# Changing a nanobody's interface with an Lrp/AsnC family regulator

The starting design is a nanobody that sits against a helix and the following loop of a bacterial Lrp/AsnC family transcriptional regulator. All structures here are modelled, so read every binding effect as a prediction rather than a measurement.

Target: MMLARRKMRLGELADKVGLSPSPCLRRVKRLEREGYIEGYRAALRRDRVGLGFSVFVGVKIDGHANERALKFEEAINIMPEVIGCHLVSGEADYFLEVVVPDLEHYQRFLVGKLLSMPIVREVRSNIAIQTLKAGAPLPLAHLA

Starting nanobody: EVQLVESGGGLVQAGGSLRLSCVASGITLRGRVMAWYRQPPGNERDWVATILNDIANYADSVKGRFTVSRDNAKNTLYLQMNSLEPEDTATYYCWDRRDNIWGQGTLVTVSS

Predicted structure:
């Protein structure tokens, strides 16, 4: 399929266009080896793939015993609708980024996956009305 | 005083059907998230189904066979279980999310 060709490594791209590896390629490989680069992936447009409904969800759980929190975190990690999960300070214990096709899909996720867990005490849903900034590069000026 | 009382469990042959009831007192079911859980012998409680008003969700293992519903006039939650399998053998509990109240359970045994 044509999509598989879009995940070329830099060395593979250089070979395809007849370029030899460069000092830039060596630096990129060093960053990979040293763990600064975690990987590569395409950035998909959510609206073009039918996932234009984003919800930022505050979750408060009952008790903070390590075993119960671990079970909650494991459950969250296998939910494909959840593309981000943070343990946060403040009123909520966790802050999730949930992406679904529409409100009906969100209702099913909310009732079936979050509210069905007894450890979940409270859920506060904040629907993104509009995404104004996303996917910005990391600010690396402090490394200068 | 808030109580949930399950009933309708019993022995049934594989392929059969049962309807469980959960009668609530001290709360009204309308507008509450209610769920069914089950605990197989010697195992942890597993989620079965959750309902909020007319929105129901089911565990993959019971989808298409079980239907959760409620009757607000009778303040009763139901679980209709069809096409029962021996793996459905468990004590079934209803749960009120808001007050974290569990019933005492009703035993369902499915024989092969």

Numbering is sequential along each chain, not by an antibody scheme. CDR2 covers the target helix from Gln107 to Ser116, while CDR3's Arg97 reaches the backbone around the loop. The binder's Tyr37, Trp95 and Trp102 surround target Pro118, its Trp47 rests on target Gly112 and Ser116, and its Glu44 forms a salt bridge with target Lys71. Each mutant changes the working design, meaning the best nanobody so far.

## p.Leu52Val + p.Ile55Pro

Both original residues touch target Val111, and Ile55 also meets target Gln107. The predicted call is reduced binding. No reliable pose emerges, but a shorter side chain and a backbone-constraining proline may spoil CDR2's fit.

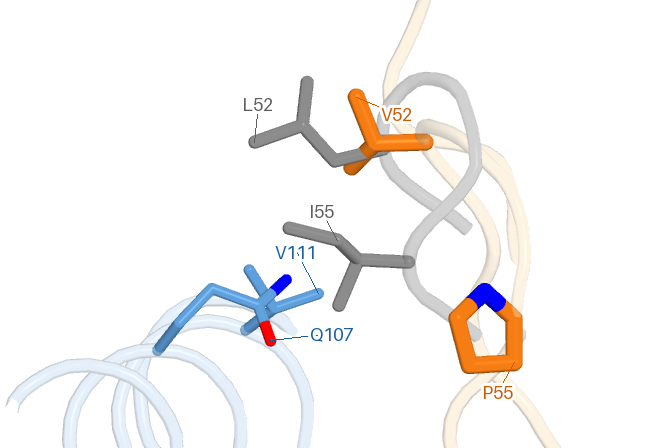
The changes p.Leu52Val + p.Ile55Pro near target Gln107 and Val111, with old side chains gray, new ones orange and target residues blue. These views use one predicted model apiece and draw its polar contacts as dashes; the text counts only contacts that most of the models share.

## p.Thr50Leu + p.Arg97Tyr

Thr50 touches target Val111 and hydrogen-bonds to Ser116. Arg97 bonds to the target backbone at Leu115, Met117, Val120 and Arg121. This pair seems unfavorable to predicted binding. Its placement is uncertain, though leucine lacks threonine's hydroxyl and tyrosine cannot reproduce arginine's spread of hydrogen-bond donors.

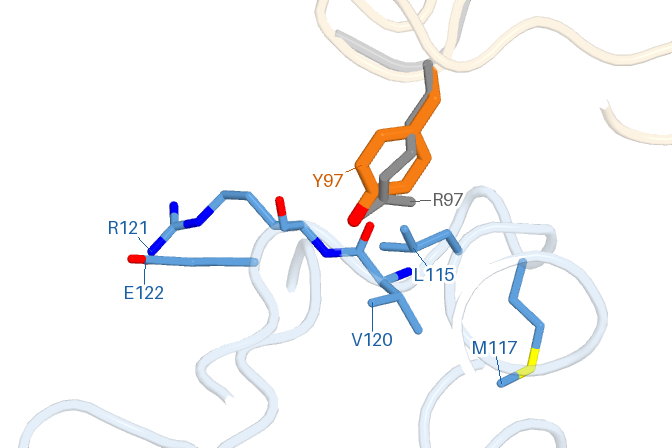
The p.Arg97Tyr change overlaid on the earlier pose, near target Leu115, Met117, Val120 and Arg121.

## p.Asn57Asp + p.Arg97Asp

Asn57 lies against target Gly112, and Arg97 holds the target's loop backbone. The expected effect on the binder's hold: looser. The geometry is unresolved, but aspartate at 97 would probably repel the carbonyl oxygens that suit arginine.

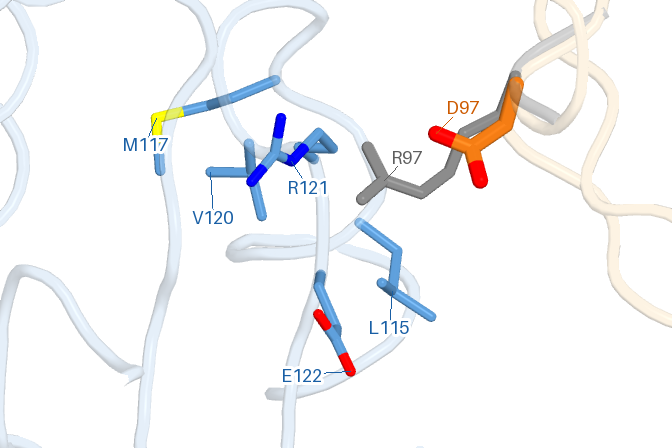
The p.Arg97Asp change overlaid on the earlier pose, near target Leu115, Met117, Val120 and Arg121.

## p.Val33Glu + p.Leu52Tyr + p.Asn57Thr + p.Arg97Gly

The original residues contact the target's Leu115, Val111, Gly112 and loop backbone, respectively. With these changes in place, computed binding is weaker than for the working design. Losing arginine and putting a charge beside leucine are plausible costs, but there is no dependable structure, and the four effects cannot be separated.

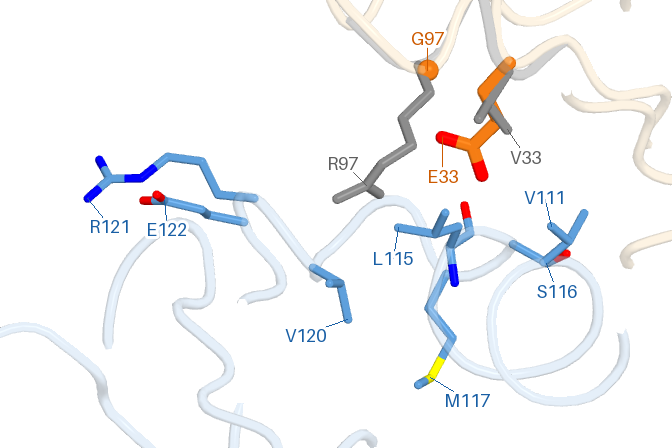
The changes p.Arg97Gly + p.Val33Glu overlaid on the earlier pose, near target Val111, Leu115 and Val120.

## p.Ala56Gly

Ala56 in CDR2 has no steady target contact. Relative to the working design, glycine makes the predicted interaction stronger, and it is carried forward. Its backbone hydrogen-bonds to target Arg108, and binder Trp47 gains a bond to target Ser116. Glycine's wider range of backbone angles probably lets CDR2 settle against the helix.

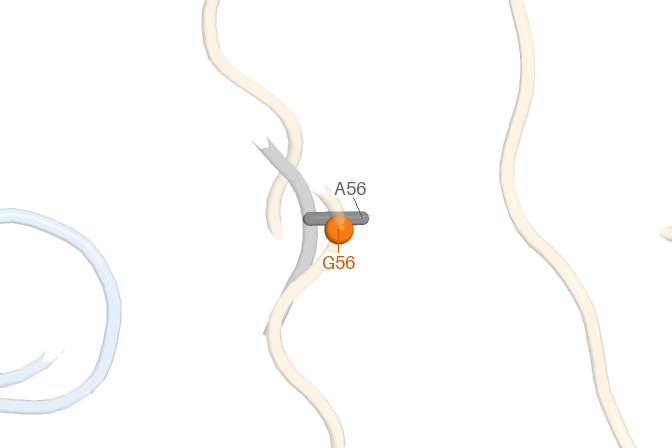
The p.Ala56Gly change, with no target residue close enough to draw.

## p.Val33Phe + p.Leu52Arg + p.Gly56Val + p.Arg97Tyr

Val33 and Leu52 touch target Leu115 and Val111, while Gly56 and Arg97 bond to the target's Arg108 and loop backbone. The prediction here is greatly reduced binding. No trustworthy pose results, though added bulk and lost hydrogen bonds could both contribute.

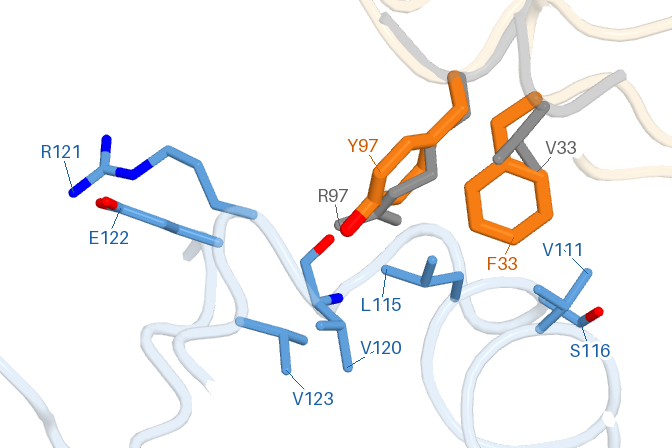
The changes p.Arg97Tyr + p.Val33Phe overlaid on the earlier pose, near target Leu115, Val120 and Arg121.

## p.Thr50Glu + p.Leu52Glu + p.Asn57Ile + p.Trp95Met

The three CDR2 residues cover target Val111, Gly112 and Ser116, and Trp95 leans on target Pro118. This set appears strongly unfavorable to modelled binding. The mutant cannot be placed with confidence, but burying carboxylates near valine and removing an aromatic face from proline could both be costly.

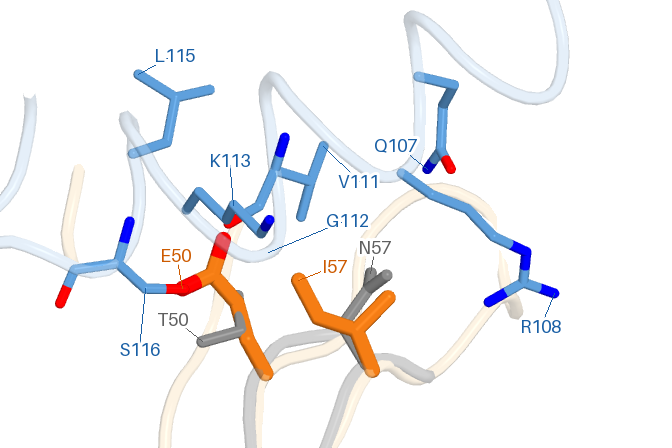
The changes p.Asn57Ile + p.Thr50Glu overlaid on the earlier pose, near target Val111, Gly112 and Ser116.

## p.Gly56Asn + p.Asn57Gly

Gly56 bonds to target Arg108, and Asn57 touches target Gly112. The predicted effect of swapping them: a looser hold. Both new residues only graze the helix. Although binder Ile55 gains contact with target Val111, the binder's Trp47 and Thr50 lose their bonds to target Ser116. Glycine's benefit apparently depends on its exact position.

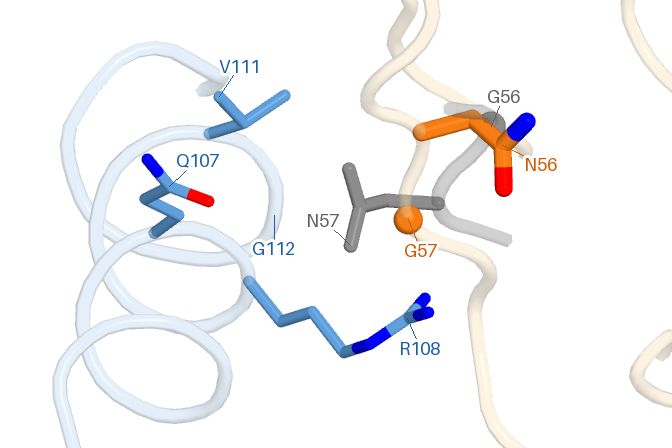
The changes p.Gly56Asn + p.Asn57Gly near target Arg108, Val111 and Gly112.

## p.Leu52Ser + p.Arg97Asn

Leu52 covers target Val111, and Arg97 bonds to the target backbone. With serine and asparagine in place, expected binding is much weaker. There is no convincing pose, but serine offers little nonpolar surface and asparagine probably lacks the reach.

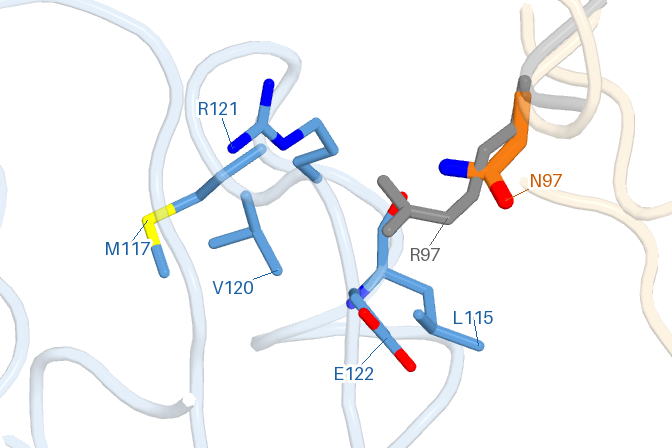
The p.Arg97Asn change overlaid on the earlier pose, near target Leu115, Val120 and Arg121.

## p.Thr50Ala

Thr50 sits against target Val111 and bonds to Ser116. Relative to the working design, alanine weakens the computed interaction. It only brushes Val111 and cannot make that bond. Binder Trp47 also loses its Ser116 bond and binder Val33 its packing against target Leu115, though binder Asn57 picks up target Arg108. Threonine may therefore help seat its neighbours.

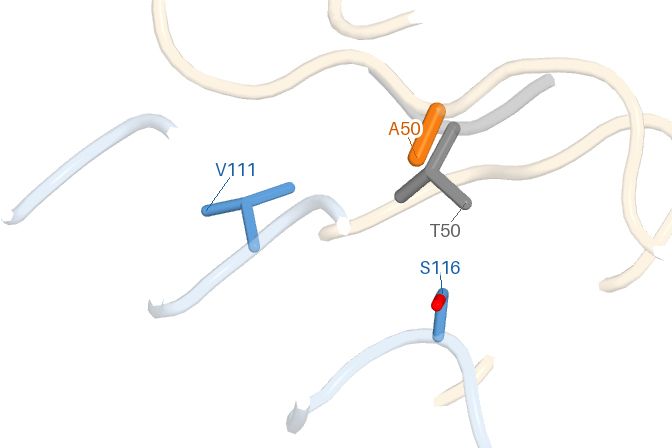
The p.Thr50Ala change near target Val111 and Ser116.

## p.Leu52Arg + p.Asn57Gly

Leu52 and Asn57 rest on target Val111 and Gly112. The predicted call is a large loss of binding. The arrangement is uncertain, but arginine may suit a nonpolar spot near target Arg108 poorly, while glycine removes packing surface.

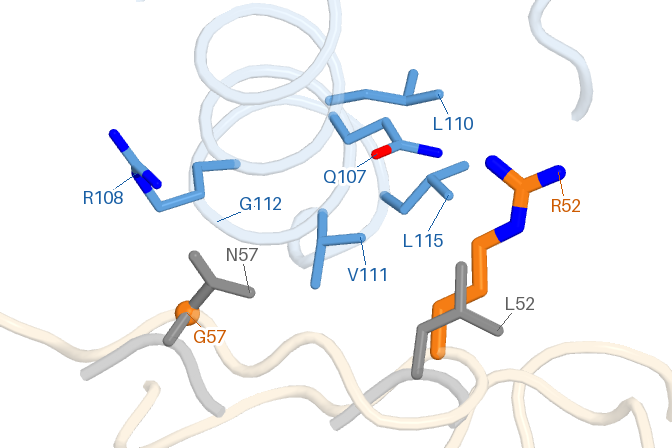
The changes p.Leu52Arg + p.Asn57Gly near target Arg108, Val111 and Gly112.

## p.Leu52Tyr + p.Asn57Tyr

Again, the original residues rest on target Val111 and Gly112. The tyrosines seem favorable to predicted binding, and both join the working design. Tyr52 keeps the Val111 contact, while Tyr57 spans target Arg108, Val111 and Gly112. A ring can lie close over a helix where glycine leaves room. That plausibly outweighs the packing lost between binder Val33, Thr50 and Ile55 and target Leu115, Val111 and Gln107, respectively.

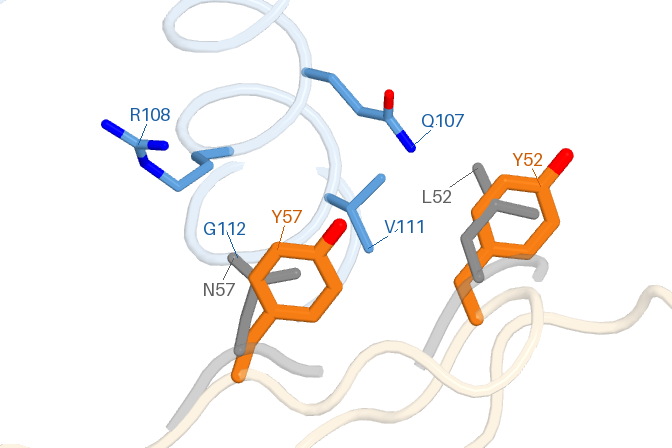
The changes p.Leu52Tyr + p.Asn57Tyr near target Gln107, Arg108, Val111 and Gly112.

## p.Val33Leu + p.Asn100Gly

Val33 now only skims target Leu115, and Asn100 hardly reaches target Asp62 and Pro118. With both changes in place, modelled binding is about the same, so neither is kept. Leu33 fits against Leu115, Gly100 has no steady contact, and binder Arg97 loses its bond to target Met117 and its packing against Val120. The gain and losses may cancel.

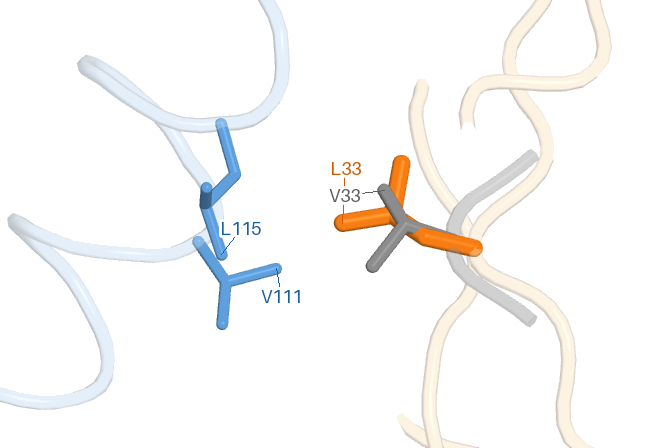
The p.Val33Leu change near target Val111 and Leu115.

## p.Tyr57Ile

Tyr57 covers target Arg108, Val111 and Gly112. Relative to the working design, isoleucine makes the predicted interaction weaker. It touches the same residues, while binder Arg97 loses its bond to target Met117. The contacts explain little, though a flat ring may fit better than a branched chain.

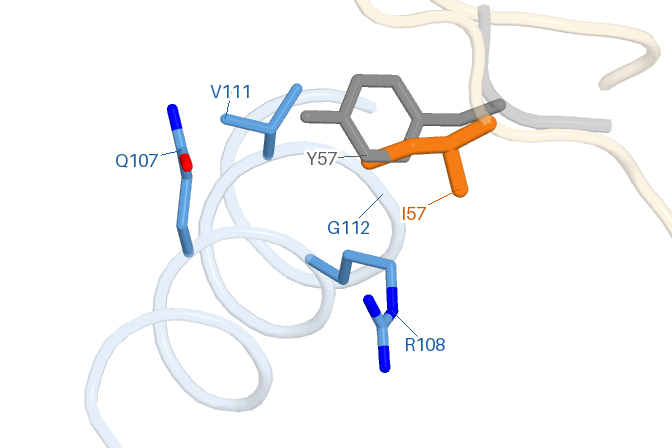
The p.Tyr57Ile change near target Arg108, Val111 and Gly112.

## p.Arg30Glu + p.Val33Leu + p.Arg98Glu + p.Asp99Glu

Val33 skims target Leu115, and the other three have no steady target contact. The computed effect on the hold: tighter, so all four are kept. Leu33 fits against Leu115, the glutamates make no lasting contact, and binder Arg97 again loses its Met117 bond and Val120 packing on the target.

Similar contacts brought no predicted gain in the earlier Leu33 mutant, so they don't explain this result. The added negative charge may attract the target's Lys71, Arg108 and Arg121 at a distance, but no mutant isolates that effect.

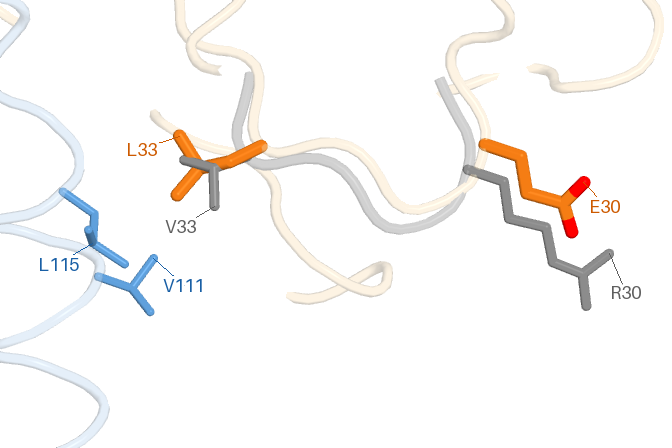
The changes p.Val33Leu + p.Arg30Glu, shown with target Val111 and Leu115.

## What this target wants from a binder

The best design is p.Arg30Glu + p.Val33Leu + p.Leu52Tyr + p.Ala56Gly + p.Asn57Tyr + p.Arg98Glu + p.Asp99Glu. It is predicted to bind far better than the start, with moderate confidence in the modelled interface.

Final nanobody: EVQLVESGGGLVQAGGSLRLSCVASGITLEGRLMAWYRQPPGNERDWVATIYNDIGYYADSVKGRFTVSRDNAKNTLYLQMNSLEPEDTATYYCWDREENIWGQGTLVTVSS

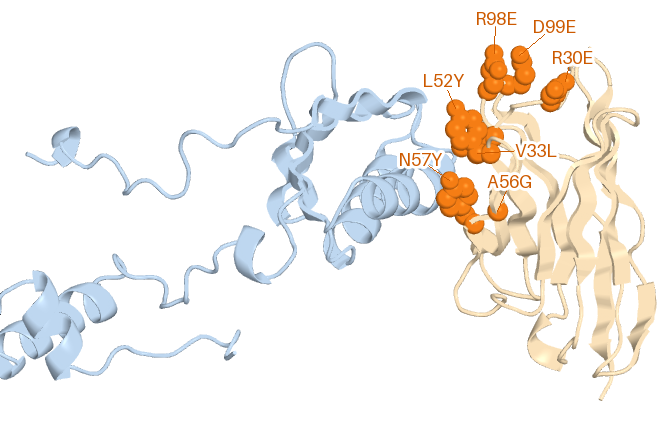
The final complex, with the target pale blue, the binder pale orange and side chains that differ from the start as orange spheres.

Along the target helix, the predictions favor a small hydroxyl-bearing residue at binder position 50 for Ser116, glycine at 56, and nonpolar surface at 33 and 52 for Leu115 and Val111. Tyrosine suits 57, where it also hydrogen-bonds to target Gln107 in the final model.

At the target loop, they favor arginine at binder position 97. Every mutant replacing it fares worse, though each carries other changes too. The binder's aromatics around target Pro118 and its Glu44 salt bridge persist, but are never tested individually.

Negative charge looks acceptable, and possibly helpful, outside the contact patch. The predictions argue against placing charges near target Val111, removing the binder's Thr50 hydroxyl, or moving its glycine from 56 to 57.